User: The target is a DUF773 domain-containing protein from Leptospira interrogans: MSLFLFETFSDNFQSKHNEVTSGKWFGLTSLNLEGKPFAAFFEGSLVLKLGAEKIAEIISRYPGAKLFDPSGNNKAMKDWLQIPAEFEQDWLNLAEDALVFAEKSLSAVAVPAKKKAAPKKAAKKKAPAKKKSPAKKKAAKKNLPLKKLK

The starting design is a 94-residue minibinder: NEEEEEFLEELEEYLIMMDAYLQRVKKTKDLEEALEILEEMREMYEQFIELIKEKSTPSTAVTSAYYRSEMLALLKEAEKIVEKMVEEEERKSQ

Here is the predicted structure of the unmutated complex.
């Protein structure tokens, strides 16, 4: 249902922006620029990093949109807006705004250094151990490795 | 500087998400779901530790230690809940 809407949006957006890649952000499917997430799928909604100023400008146009508060305990991320699927027709345009914000954020970080030193692509901080083999369901209950971290 | 501010914002995002995952563990009655969530939380903690190793600076070290303590506490609470669910499931299978 809404996952299909996100996949359609994502494919469409990436077809227009070859610099954008798919990835994971805290286990959520995401769109990334230089390894930094700017869009993600959460519980049927699109979550976008737009910055507080842009959010304040547009939030009243999208009844039901809210700052991203994934626990529901009023611990929201101030730069991320969660936008319900009923506004999926606007997702592409809103994602363009998020991409602009992501581009500005990357430029701000590269400020006074010599421009010749290519950034080392620190965007690979998430070395995702692709867990794509969930084949053994039944044994998982009996073989849980309840490990305490030291 | 802006790199350190971005680093600290990333740490905050980790903490917010770890708390969200703990809330899901507290709400679920399905042991298989709880185990999957806990696995995600453990991976998130490992990624968080690697982020600190990669980007921590002397000026951010105290704040990083605070976030590390909070992240670990959330993970340990989830582990206790799941351990109790496993013990209950084992008792029922007797």
């Amino acid at each position: 249902m809404s996952l299909f809407l996100f996949e359609t949006f994502s494919d469409n957006f990436q077809s227009k922006h070859n610099e954008v890649t798919s990835g994971k952000w805290f286990g959520l499917t995401s769109l990334n620029l230089e390894g930094k997430p700017f869009a993600a799928f959460f519980e049927g909604s699109l979550v976008l990093k737009l910055g507080a100023e842009k959010i304040a400008e547009i939030i009243s146009r999208y009844p039901g949109a809210k700052l991203f508060d994934p626990s529901g305990n009023n611990k929201a991320m101030k730069d991320w807006l969660q936008i319900p699927a009923e506004f999926e027709q606007d997702w592409l345009n809103l994602a363009e705004d998020a991409l602009v914000f992501a581009e500005k954020s990357l430029s701000a970080v590269a400020v006074p250094a010599k421009k010749k030193a290519a950034p080392k692509k620190a965007a690979k901080k998430k070395a995702p151990a692709k867990k794509k083999s969930p084949a053994k369901k039944k044994a998982a209950k009996k073989n849980l490795p309840l490990k305490k971290l030291k | 500087n802006e790199e350190e501010e971005e680093f600290l914002e990333e740490l905050e995002e980790y903490l917010i998400m770890m708390d969200a995952y703990l809330q899901r563990v507290k709400k679920t009655k399905d042991l298989e779901e709880a185990l999957e969530i806990l696995e995600e939380m453990r991976e998130m903690y490992e990624q968080f530790i690697e982020l600190i190793k990669e980007k921590s600076t002397p000026s951010t070290a105290v704040t990083s230690a605070y976030y590390r303590s909070e992240m670990l506490a959330l993970l340990k609470e989830a582990e206790k809940i799941v351990e109790k669910m496993v013990e209950e499931e084992e008792r029922k299978s007797q």

Where does it sit?

Model: Every verdict on binding comes from a predicted interface, so structures and outcomes alike are computed, not measured. Binder helix 1 lays E13, Y14, I16, M17 and A20 across a largely hydrophobic patch of target loops, including F26, F68, P70 and M77. Binder E13 hydrogen-bonds to target W80, and binder Y21 to the F26 backbone. Helices 2 and 3 reach the target's lysine-rich tail.

User: What does Y14M+E43Y do?

Model: It underperforms the start by a wide margin in silico and is dropped. Binder Y14 rests against target F26, but M14 loses that contact, while position 43 on helix 2 has no lasting partner either way. The binder shifts, and its E6 loses a salt bridge to target K36. Either mutation could be responsible.

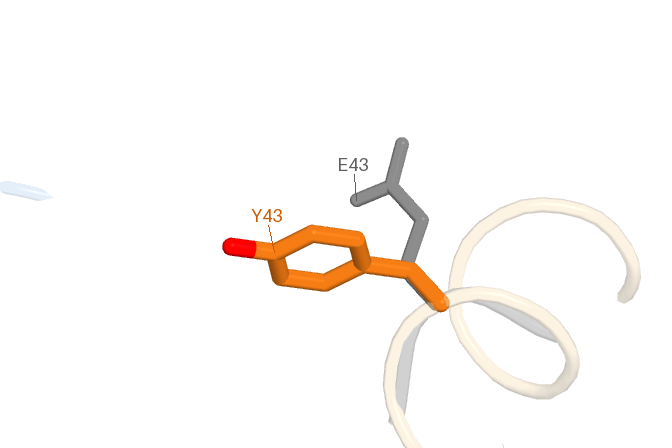
E43Y, with the old side chain gray and the new orange; target residues, blue in close-ups, are too distant to appear. Only one of the repeated predictions is pictured each time, with dashes for its possible hydrogen bonds; the discussion ignores those that don't recur across predictions.

User: And R42Q+M44I?

Model: This variant outperforms the start in silico and becomes the best design so far. On helix 2, Q42 grazes the target's tail much as arginine does, and I44 keeps methionine's contact with target F26. In the shifted pose, binder E40 hydrogen-bonds to the target's G27 backbone. The stiffer, branched isoleucine may seat the helix better, though its effect is not isolated.

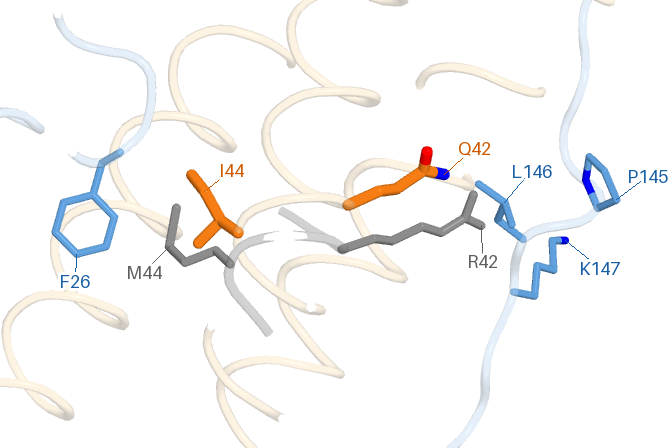
R42Q+M44I with target F26, P145, L146 and K147.

User: Building on that, what about Y14V+E83Y?

Model: It underperforms the best design so far in silico. V14 still meets target F26, but binder E13 no longer does, and Y83 on helix 3 gives up glutamate's contact with target L144. Either loss may matter.

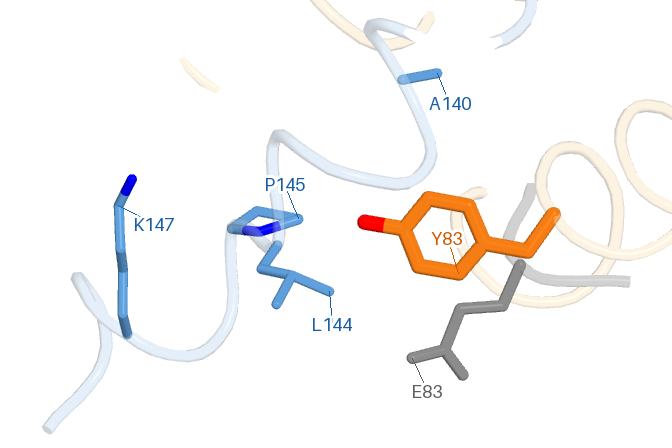
E83Y with target A140, L144, P145 and K147.

User: How does E40Y+L72F fare?

Model: In silico, it underperforms. Y40 loses the hydrogen bond to the target's G27 backbone, and F72 on helix 3 loses a faint contact with target L149. A carboxylate plausibly suits that backbone better than a bulky ring, although the mutations cannot be separated.

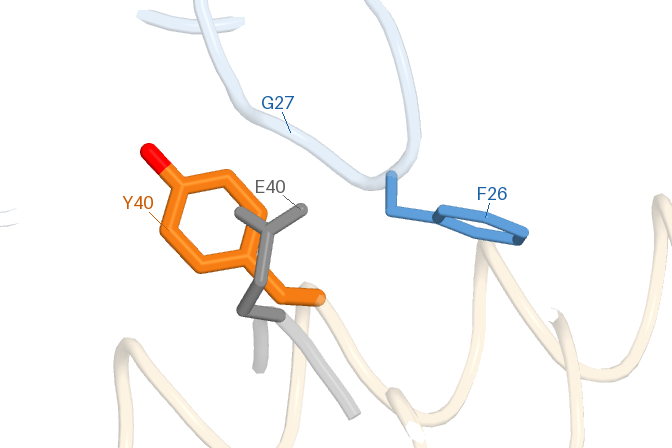
E40Y beside target F26 and G27.

User: What about Y21F+Y45T?

Model: The pair underperforms in silico. Without its hydroxyl, F21 leans on target F26 instead of hydrogen-bonding to its backbone. T45 on helix 2 gains contact with target L149, yet binder E13 and E40 lose their packing against target F26 and G27, respectively. The hydroxyl may help align the binder on this loop.

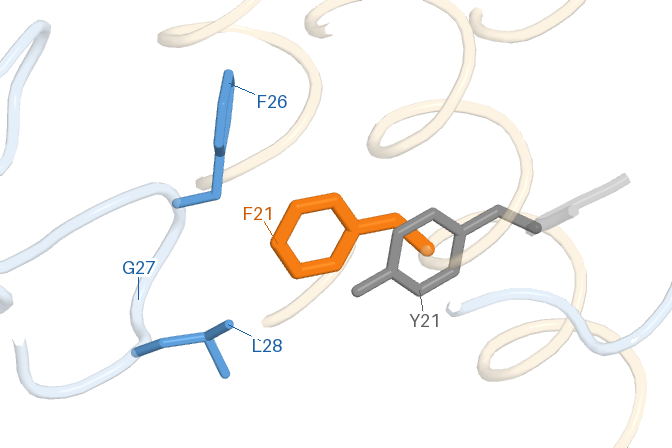
Y21F with target F26, G27 and L28.

User: And Y14N+V86D?

Model: It ties with the best design so far in silico, and ties are not carried forward. N14 keeps the contact with target F26, suggesting that this position can do without a large ring. D86 on helix 3 loses only a glancing contact with target K142.

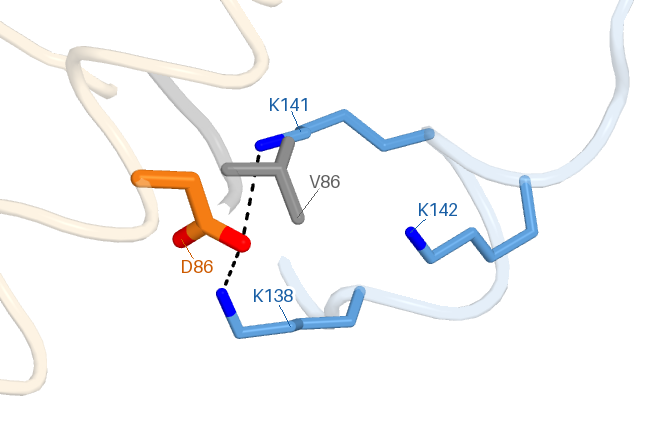
V86D with target K138, K141 and K142.

User: What happens with Q42R+E83F?

Model: Performance in silico is about the same. Both positions lose their contacts with the target's tail, while binder D19 gains a salt bridge to target K75. Restoring arginine at no evident cost hints that M44I matters more in the earlier pair, though E83F clouds the comparison.

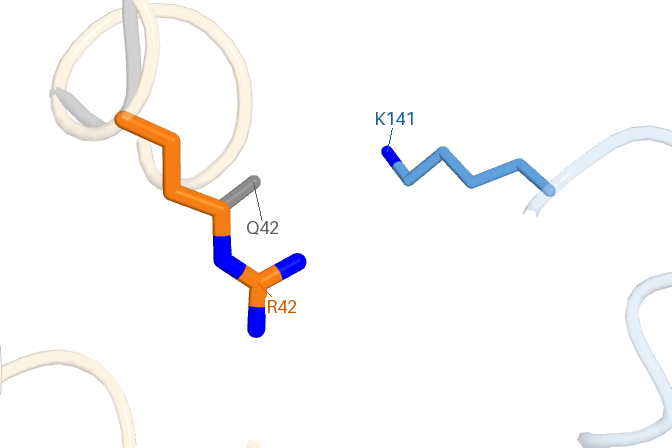
Q42R with target K141.

User: And Y45V alone?

Model: It underperforms in silico, so Y45 stays. Neither side chain holds a lasting contact with the target here. The pose moves, but the contacts do not explain the loss.

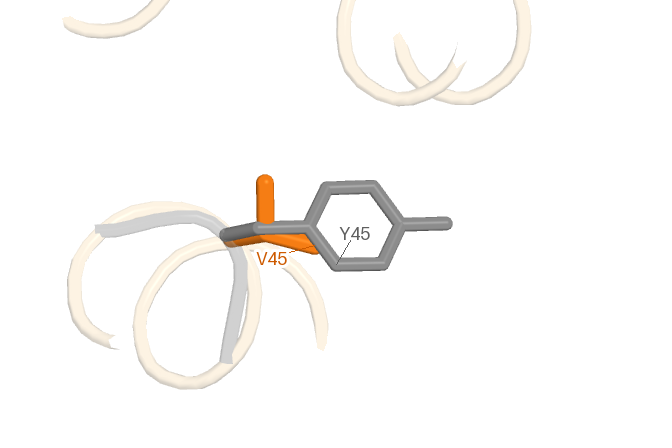
Y45V, with no target residue near enough to draw.

User: How about E39Q+E79L?

Model: This variant comes out level in silico. Position 39 on helix 2 stays off the interface. On helix 3, L79 settles against target P145 and L146, where glutamate only skims the tail, and binder L72 and L75 reach target L149. This extra hydrophobic contact brings no predicted benefit.

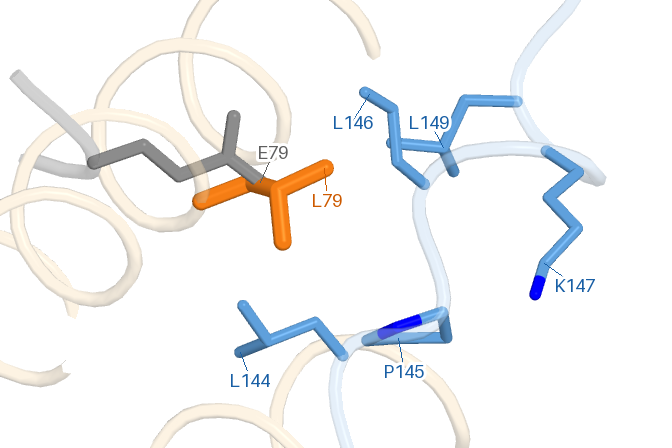
E79L with target L144, P145, L146, K147 and L149.

User: What does Q23E+R68K do?

Model: It makes little difference in silico. Position 23 on helix 1 brushes target S71 and N73 whether neutral or charged. K68 on helix 3 keeps its positive charge and just reaches target K150, while binder E32 picks up target K137. All these contacts seem peripheral.

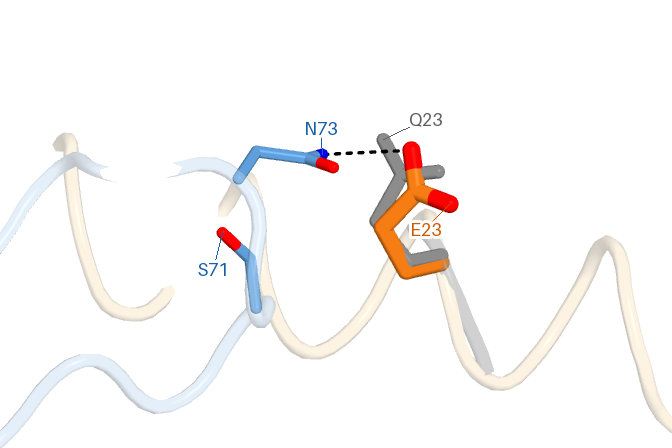
Q23E near target S71 and N73.

User: And Y14H?

Model: It outperforms the best design so far in silico and is carried forward with R42Q+M44I. Like tyrosine, H14 lies against target F26, and the pose adjusts. A compact, flat, polar side chain may fit best here, which would agree with the tie for asparagine and the losses for methionine and valine, though those variants each carry another mutation.

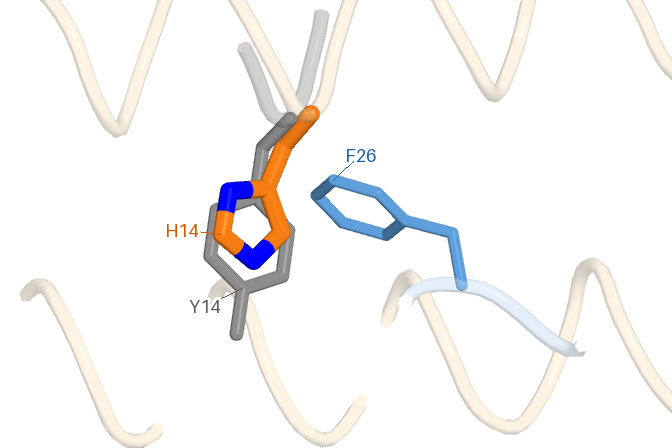
Y14H beside target F26.

User: From there, what about Y45F+E46D?

Model: The result in silico is essentially unchanged. In the current pose, binder Y45 touches target L149 and hydrogen-bonds to its backbone. F45 loses both interactions, and neighbouring D46 loses a light contact with target K148, so these links to the tail look dispensable.

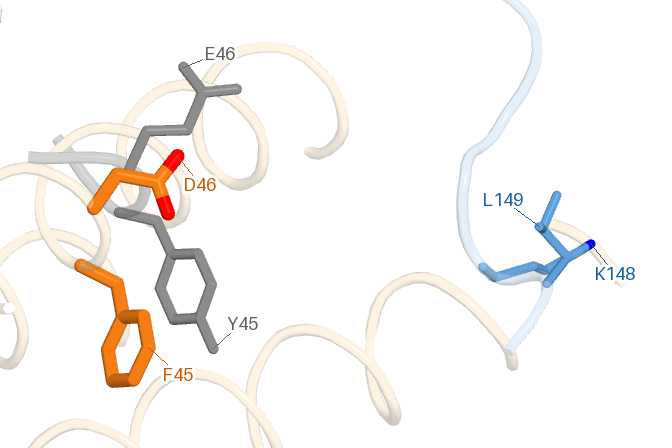
Y45F+E46D with target K148 and L149.

User: And S59A?

Model: It holds level in silico. Position 59 on helix 3 engages the target as neither serine nor alanine, so removing the hydroxyl breaks no interface bond.

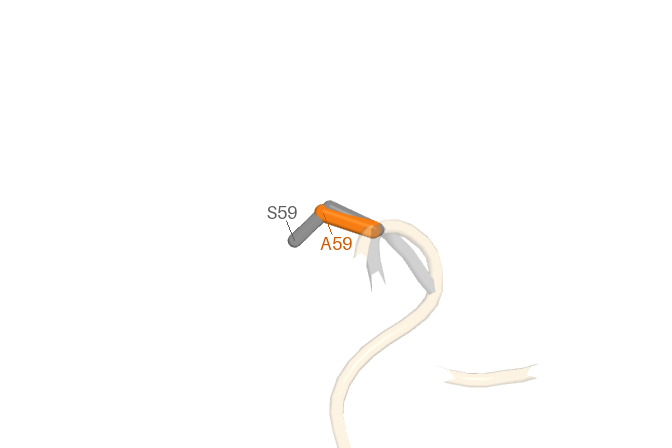
S59A, with no target residue within drawing range.

User: How does E13W+R68D fare?

Model: It underperforms heavily in silico. W13 spreads over target W25, F26, F68, M77 and W80 but forfeits glutamate's hydrogen bond to W80. The binder moves, its M17 leaves target F68, and its E9 loses a salt bridge to target K78. New bridges from binder E40 and E43 to target K24 do not compensate. D68 loses only a marginal contact with target K150, so the bulky tryptophan is the likelier cause, though the charge reversal may contribute.

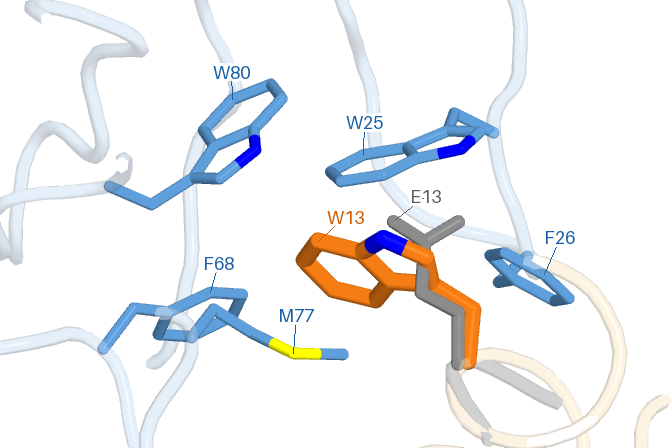
E13W among target W25, F26, F68, M77 and W80.

User: What about Q23E+E79I?

Model: In silico, it matches the best design so far. E23 still skims target S71 and N73, while I79 extends glutamate's contact with target L146 to L144, P145 and L149. Binder D19 also forms a salt bridge with target K75. Again, covering more of the tail yields no predicted gain.

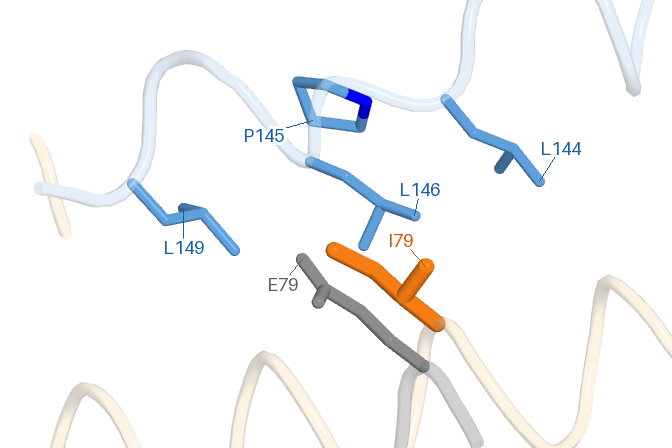
E79I with target L144, P145, L146 and L149.

User: And E9T+T63E?

Model: This pair outperforms the best design so far in silico and is kept. On helix 1, E9 forms a salt bridge with target K78 but sits near negatively charged D79, whereas neutral T9 only grazes both. Position 63 on helix 3 has no lasting partner either way. Relief of repulsion may help, but binder E13 now approaches D79, and binder E6 and M17 lose their links to target K36 and M77, respectively. The contacts explain the gain only partly.

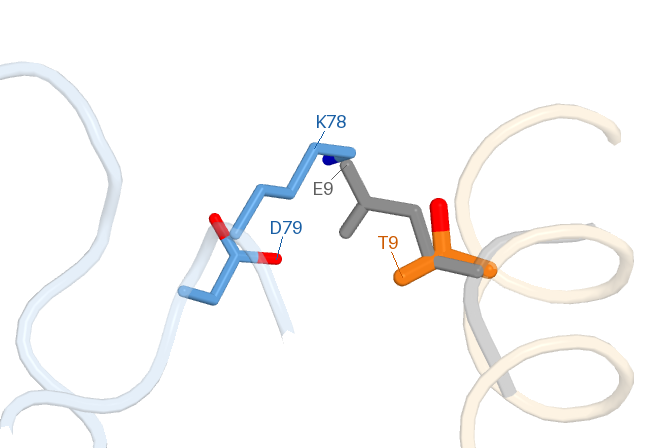
E9T with target K78 and D79.

User: Which design is best overall?

Model: The one carrying E9T+Y14H+R42Q+M44I+T63E, which far outperforms the start in silico and has a confidently predicted interface: NEEEEEFLTELEEHLIMMDAYLQRVKKTKDLEEALEILEEMQEIYEQFIELIKEKSTPSTAVESAYYRSEMLALLKEAEKIVEKMVEEEERKSQ

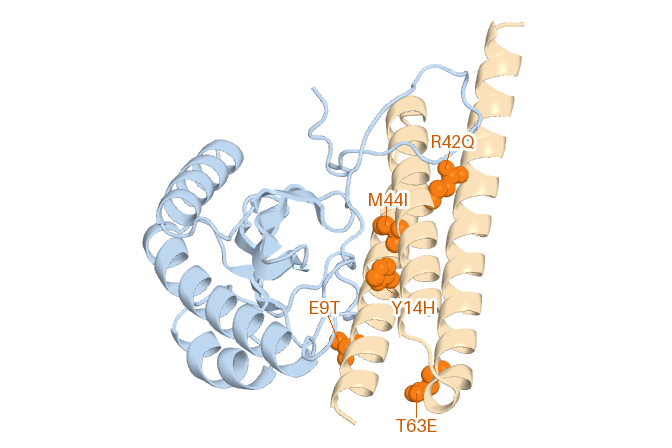
The final complex, with the target pale blue, the binder pale orange and the mutated side chains as orange spheres.

User: What does this target want from a binder?

Model: The predictions favor a close fit around target F26 and the loop bearing P70 and M77. Binder I16, M17 and A20 supply nonpolar side chains over P70, while compact H14 and branched I44 meet F26. Polar anchors complete the site: binder E13 bonds to target W80, the Y21 hydroxyl to the F26 backbone, and binder E40 to target K24 and the G27 backbone. A neutral residue at binder position 9 may also suit the nearby target D79.

The predictions disfavor variants with bulky aromatics at binder positions 13 or 40, phenylalanine at 21, or methionine or valine at 14, though all that evidence comes from paired mutations. Valine at 45 is unfavorable by itself. Extra hydrophobic contact with the target's tail brings no predicted advantage, so the priority is the fit around F26, with its surrounding hydrogen bonds intact.